Our target is a HigA family addiction module antidote protein from Chitinophagaceae, or possibly one domain of it.

Here is the target sequence: MKTANDITPTHIFHPGVVLGEEIEYRKLTRRSVAKDMGISATVLSEIISGRRNITTATAIKIESALGINALFFLNMQVRYEYYKAKEQMKKTAA

And here is the starting nanobody, numbered straight along its chain: QVQLVESGGGLVQVGGSLRLSCVVSGSDFDYYPIGWYRQAPGKRREMVADIVGGALRIYAGSVKGRFTISRDNAKKTSYLQMNNVKPEDTGVYYCRLLNLDEYWGQGTQVTVSS

A model of the two together, with the target as the first chain:
Amino acid sequence: MKTANDITPTHIFHPGVVLGEEIEYRKLTRRSVAKDMGISATVLSEIISGRRNITTATAIKIESALGINALFFLNMQVRYEYYKAKEQMKKTAA
Amino acid sequence: QVQLVESGGGLVQVGGSLRLSCVVSGSDFDYYPIGWYRQAPGKRREMVADIVGGALRIYAGSVKGRFTISRDNAKKTSYLQMNNVKPEDTGVYYCRLLNLDEYWGQGTQVTVSS
Repeated sequence: MKTANDITPTHIFHPGVVLGEEIEYRKLTRRSVAKDMGISATVLSEIISGRRNITTATAIKIESALGINALFFLNMQVRYEYYKAKEQMKKTAA
Repeated sequence: QVQLVESGGGLVQVGGSLRLSCVVSGSDFDYYPIGWYRQAPGKRREMVADIVGGALRIYAGSVKGRFTISRDNAKKTSYLQMNNVKPEDTGVYYCRLLNLDEYWGQGTQVTVSS
């Protein structure tokens, strides 16, 4: 679409950032959301902090608990991983 | 069809203020990151400010404390309040919505004059 000189790399977010902000926005607790998702509060906290990736199963659990389209989170996860890997390859290229 | 329309650009004196608007149509708006980027001639487009979720705002270091990003979900609109502008703030300002795809507006020109 545009040349590399015209485009700054897309700003990327771990999808856990969006999930954490949405929970706080809805005035919910991490504990209650984790219970509704059927996962431990520790796992949810790891996702929100970016230490744990969102799997398909987890994305569906988020959709069931919060009504946010699972594909949104999966798309963000894939984009995050893609651009992080692309940046790492730039650092190792001569 | 998703459309992003920026407005509010123009000429502003150094130290002055300007407010940009981005109206989104044809897409869900809530929850999705929406942000402002800028491009000076001959330079890469860079992030200025971004909103993720309901409350998280991220700013480039060069604008922190001077610019404020906000969103109005009912109007599907994001705002960028630019205060104490500097010559280096000159450029075309684009809004961007990130949902399943990445969408950009056509941009609005901001020119800071002394």

Every structure and every change in binding you'll hear about is a computer's prediction rather than a measurement.

We begin with N99L, in the nanobody's CDR3. The starting binder can't be placed reliably on the target, so N99 has no partner we can name. With this mutation, the binder is predicted to hold the target about as tightly as before. The leucine only grazes the target's F72, apparently too little to matter, and the starting design remains our parent sequence, the one each new design is built on and compared with.

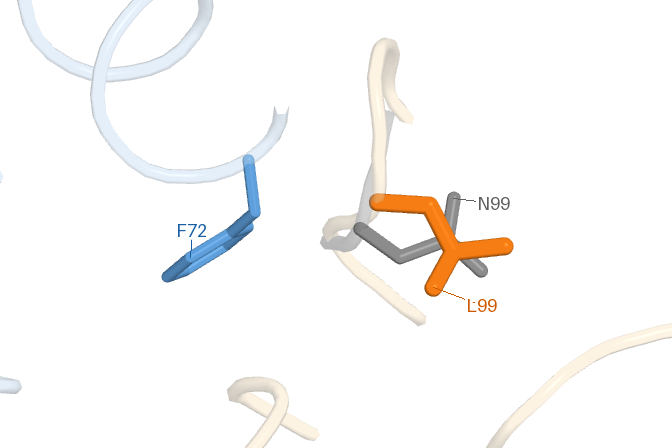
Here is N99L beside the target's F72, with the old side chain in gray, the new one in orange and target residues in blue. Dashes in these pictures mark polar contacts in a single prediction; the text counts only contacts that most of the models share.

Next door is L98I, at another residue with no known partner. Introduced into the parent sequence, it produces a predicted loss in binding. Isoleucine is just as greasy but branches closer to the backbone; with the pose still uncertain, we can't say whether that is the reason.

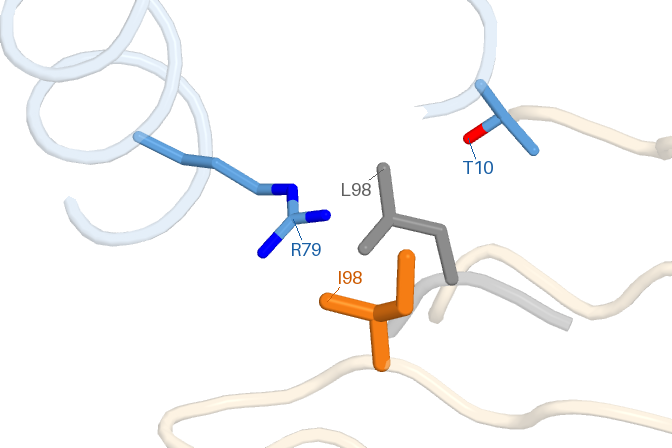
This is L98I with target residues T10 and R79.

Y31D/D50P/N99E alters one residue in each CDR, none with established contacts. Predicted affinity goes down. The design trades an aromatic ring and an amide for acids and introduces a rigid proline, but there is no dependable pose to help us apportion the blame.

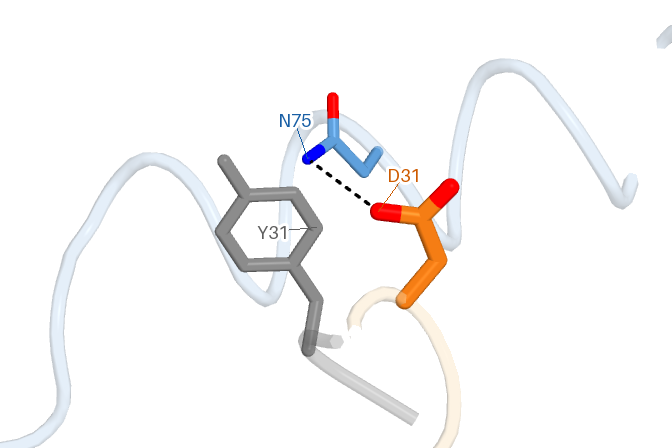
Y31D appears with the target's N75, the old binder laid onto the new pose.

Now take V52L/N99L/L100I, one mutation in CDR2 and two in CDR3, again with no contacts to go on. This binder is expected to bind much like the parent sequence. All three new side chains are aliphatic, yet the binder still finds no definite seat, so we keep none of them.

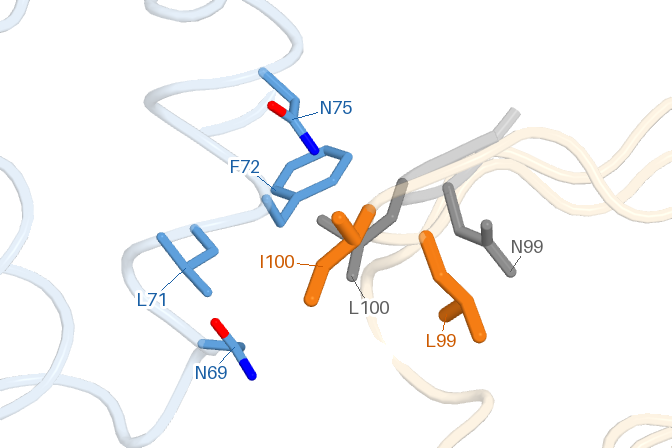
We see L100I and N99L near target residues N69, L71, F72 and N75.

P33T replaces a CDR1 proline whose neighbors on the target are unknown. It produces no net change in computed binding. Threonine loosens the backbone and adds a hydroxyl, but the placement stays unresolved, and the proline stays in.

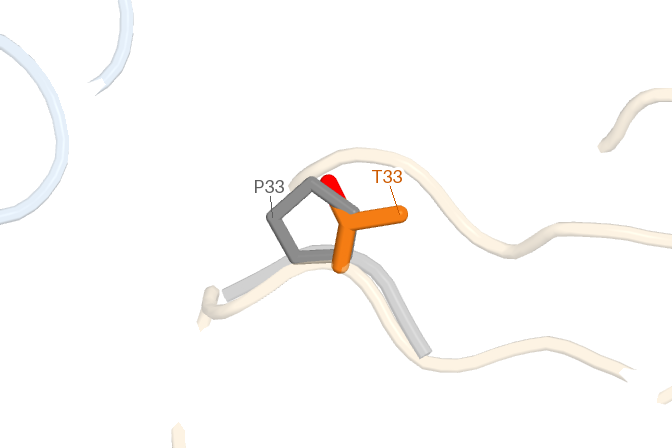
Here is P33T, the old binder laid onto the new pose, with no target residue near enough to draw.

Over in CDR2, V52S changes a valine we can't yet place against the target. Predicted affinity falls. Giving up hydrophobic surface for a small polar group may be the cost, though we have no trustworthy contacts to confirm it.

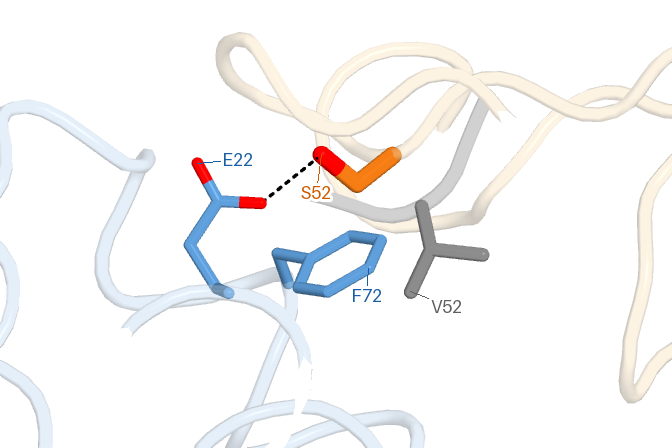
V52S is shown with the target's E22 and F72, the old binder laid onto the new pose.

Y32S/G54L/R96K touches all three loops, at residues with no assigned partners. The resulting binder is predicted to bind more loosely. It loses a ring, gains bulk at a glycine and swaps one positive side chain for another. With the docking uncertain, any of these could be responsible.

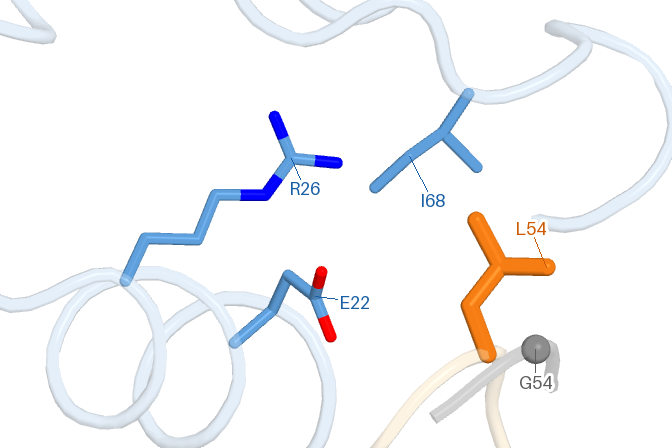
G54L is shown with target residues E22, R26 and I68, the old binder laid onto the new pose.

Another design spread across the loops is P33L/L56F/L98T, and here too the old contacts are unknown. It leaves modelled binding about where it was. No firm pose emerges, so we can't tell whether the mutations are individually neutral or cancel out, and we set them aside.

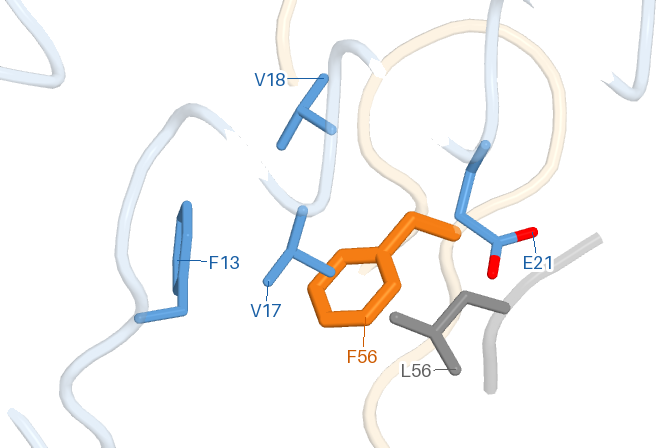
This is L56F among target residues F13, V17, V18 and E21.

I58M changes a CDR2 isoleucine, likewise without a known partner. Predicted affinity drops. Methionine is longer and floppier than isoleucine, but the structure is too uncertain to explain the result.

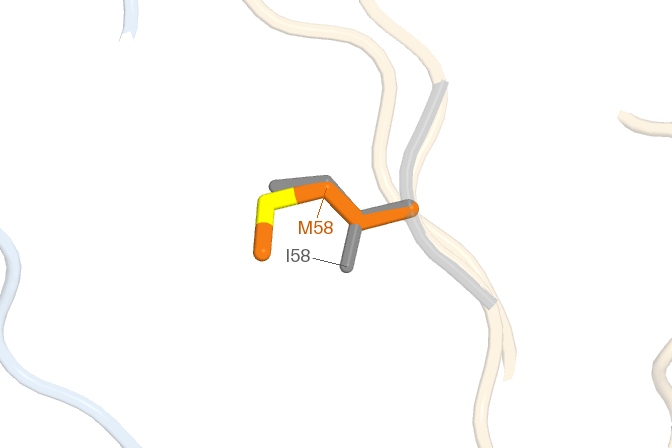
Here is I58M, the old binder laid onto the new pose, with no target residue close enough to draw.

We return to the unplaced leucine in CDR3 with L98S. This binder is expected to hold the target more weakly, and its pose is still undecided. Since isoleucine also lost ground here, lost hydrophobicity can't be the whole story.

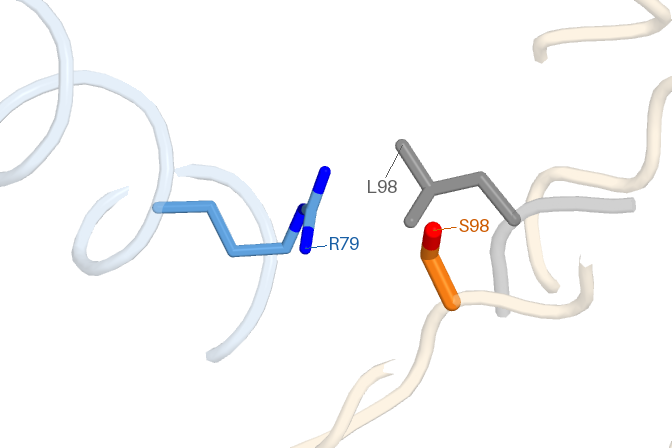
We see L98S beside the target's R79.

L98R puts a long, positive side chain at that same position. In the parent sequence it produces a predicted loss in binding, again without reliable contacts. A branched, a small polar and a charged replacement have now each fared worse, which suggests that leucine's particular shape suits this background.

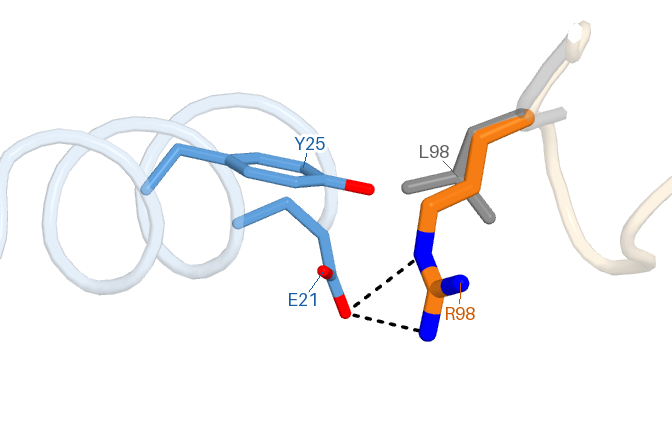
L98R appears with target residues E21 and Y25, the old binder laid onto the new pose.

Now consider F29Y/V52L/L98I, one mutation per CDR, none of the old residues having a defined contact. Predicted affinity goes up, and we have a pose we can read. The binder's Y29 lies against the target's E63, G67, I68 and N69. Its L52 rests on the target's F13, and its I98 just brushes the target's F72.

Leucine against an aromatic ring is a natural hydrophobic match, and tyrosine suits a partly polar surface. But L98I alone was a predicted loss, V52L appeared in a neutral design, and F29Y hasn't been tried alone. The credit goes to the combination, which becomes our parent sequence.

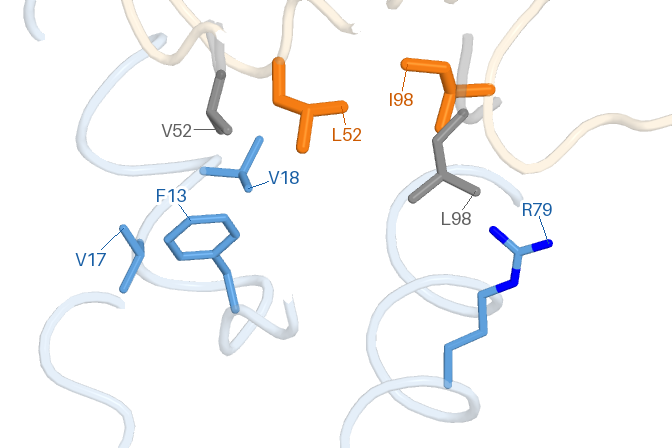
Here are V52L and L98I with target residues F13, V17, V18 and R79.

E102L removes a CDR3 glutamate that makes no persistent contact with the target. This binder is predicted to bind far more loosely, and the defined pose disappears. The contacts don't explain that. Perhaps the negative charge attracts the target from a distance, or helps the loop hold its shape. We keep the glutamate.

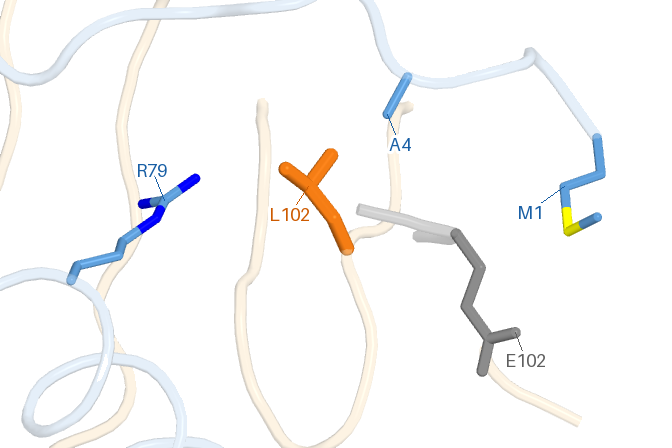
E102L is shown with target residues M1, A4 and R79, the variant laid onto the earlier design's pose.

We come back to N99L, now in the updated parent sequence. Here the binder's N99 sits against the target's N75, M76 and R79, hydrogen bonding to R79 and making a backbone hydrogen bond with N75. The mutation produces a gain in predicted binding.

Leucine gives up R79, keeps the backbone bond and nestles among the target's F72, N75 and M76. The binder's L100 also reaches the target's N69, and the binder's R96 no longer sits close to the like-charged target R79. Better hydrophobic burial and less repulsion probably both help. The same mutation was neutral in the starting design, so its value seems to depend on the mutations around it. We carry it forward.

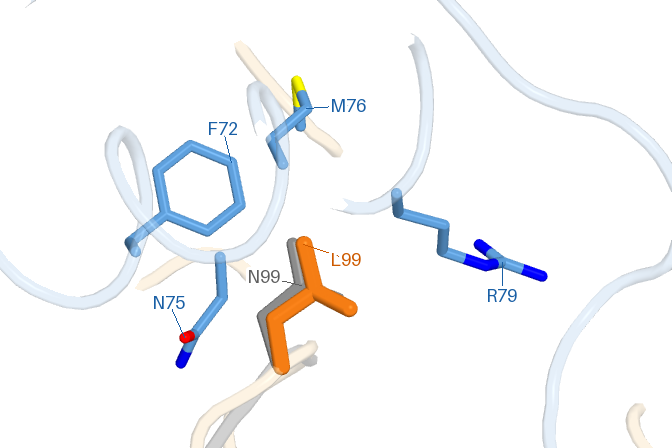
This is N99L with target residues F72, N75, M76 and R79.

Next is G54I/I58M/I98V. In CDR2, the backbone of G54 hydrogen bonds to the target's E22, and I58 leans on the target's H11 and F13; in CDR3, I98 skims the target's F72. Predicted affinity falls sharply, and the binder can no longer be placed with confidence. A branched hydrophobe may sit badly beside the acidic E22, but I58M was unfavorable by itself earlier and valine shortens position 98, so we can't single out a cause.

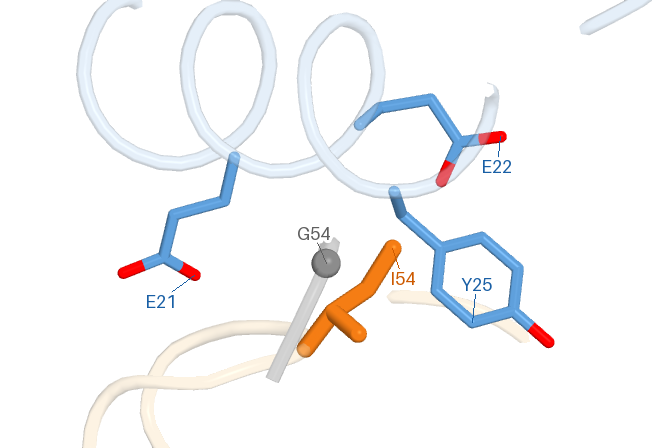
We see G54I near target residues E21, E22 and Y25.

Y31H changes a CDR1 tyrosine that rests against the target's I68. With histidine there, the binder is expected to bind much more weakly, and its pose becomes uncertain. The smaller, more polar ring probably covers that hydrophobic residue less well. That would also fit the earlier loss with aspartate here, although other mutations accompanied it.

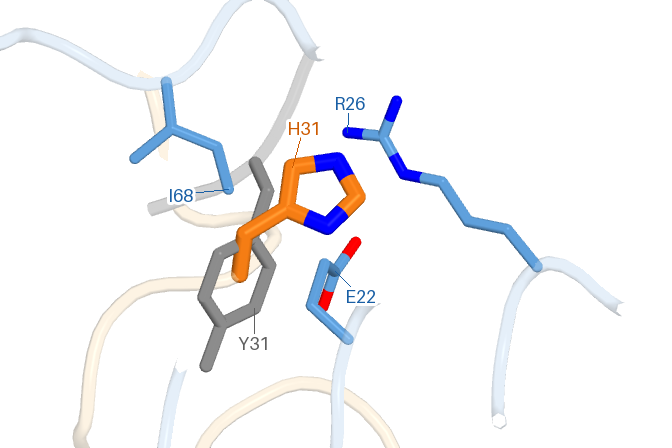
Y31H appears with target residues E22, R26 and I68.

G54N adds a side chain to the glycine whose backbone bonds to the target's E22. Introduced into the parent sequence, it produces a gain in computed binding. The asparagine hydrogen bonds to E22 and lies against the target's Y25, and the whole pose shifts. The binder's Y31 gains a hydrogen bond to the target's R26, and both Y31 and its neighbor Y32 now meet the target's F72. Meanwhile the binder's Y29 leaves the target's E63, G67 and I68.

Asparagine can donate a hydrogen bond to a carboxylate, and it tolerates backbone shapes usually left to glycine. That may be why it suits this spot, whereas leucine and isoleucine appeared only in losing combinations. This design becomes the parent sequence.

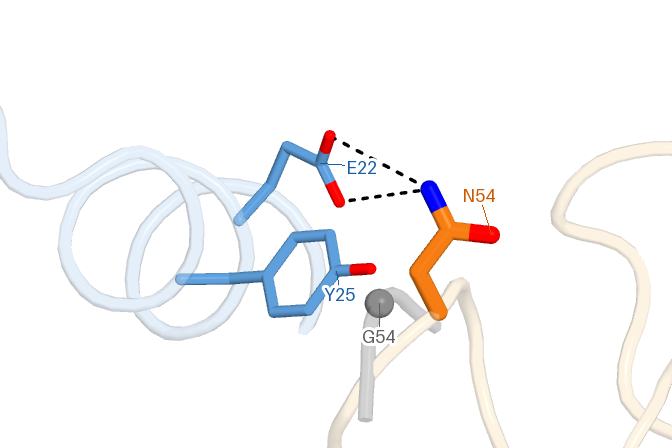
Here is G54N with the target's E22 and Y25, the old binder laid onto the new pose.

E102S revisits the CDR3 glutamate, which in this pose forms salt bridges with the target's K2 and R79. Predicted affinity goes down steeply, and the clear pose is lost. Serine is short and neutral, so it can't replace those bridges. Leucine did similar damage before any steady bridge was there, so the charge likely matters beyond its direct contacts.

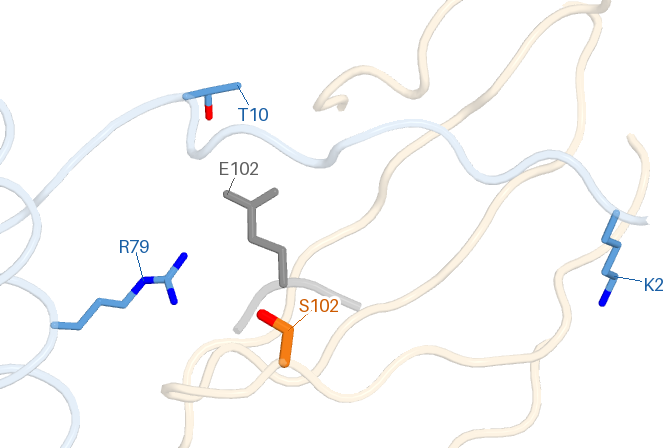
This is E102S with target residues K2, T10 and R79.

Then we have Y32F/D50G/A55T. In CDR1, Y32 presses against the target's F72 and M76 and hydrogen bonds to N75. In CDR2, D50 makes glancing contact with the target's H11, and A55 sits against its Y25. This binder is predicted to bind far more loosely, with no dependable pose. Phenylalanine lacks the hydroxyl for that hydrogen bond, glycine may loosen the loop, and threonine may crowd Y25, but none is tested alone.

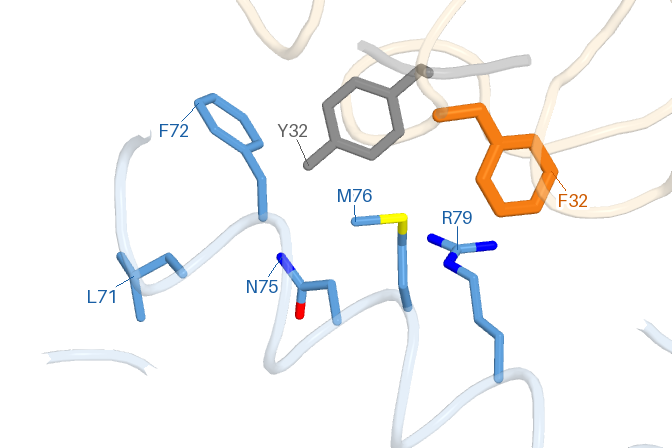
Y32F is shown among target residues L71, F72, N75, M76 and R79.

So the best design overall is F29Y/V52L/G54N/L98I/N99L. It is predicted to bind far better than the start, with moderate confidence in the modelled interface.

Here is its sequence: QVQLVESGGGLVQVGGSLRLSCVVSGSDYDYYPIGWYRQAPGKRREMVADILGNALRIYAGSVKGRFTISRDNAKKTSYLQMNNVKPEDTGVYYCRLILLDEYWGQGTQVTVSS

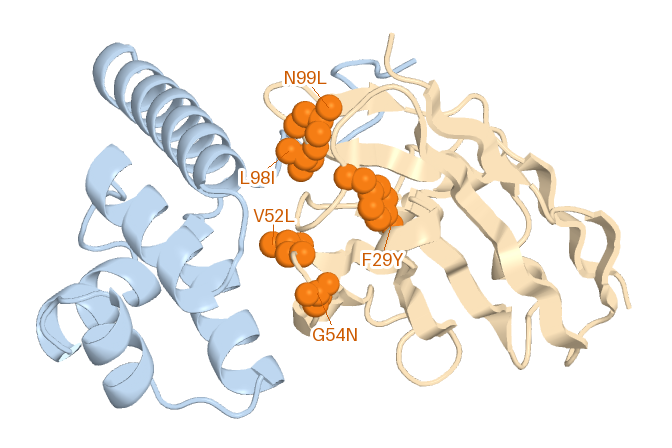
This is the whole final complex, with the target in pale blue, the binder in pale orange and the side chains that differ from the start as orange spheres.

What does this target want from a binder? The predictions favor hydrophobic cover over its helices and nearby loops, with polar partners for its charged residues. In CDR1, they favor tyrosines that supply both a ring and a hydrogen bond. The binder's Y31 lies against target E22, I68 and F72 and bonds to R26, while its Y32 covers target F72 and M76 and bonds to N75.

In CDR2, they favor an asparagine at 54, paired with the target's E22 and sharing its Y25 with the small binder residue A55. The binder's L52 joins P33 on the target's F13, and its L56 meets the target's V17 and E21.

In CDR3, they favor aliphatic side chains together with a glutamate. The binder's I98 rests on target M76 and R79, its L100 on target N75 with a backbone bond to R79, and its E102 bridges target K2 and R79. The framework residues R45 and W104 add contact with the target's I7. The binder's Y29 and L99 arrived in improving designs but are not among the main contacts of the final pose, so their roles are less certain.

Above all, the predictions argue against neutralizing the binder's E102 or shrinking its Y31 to histidine. More tentatively, they discourage bulky hydrophobes at 54, methionine at 58, polar residues at 52 or 98, and loss of the tyrosine at 32. And they favor judging each mutation in context, because N99L changes nothing in one parent sequence and improves predicted binding in another.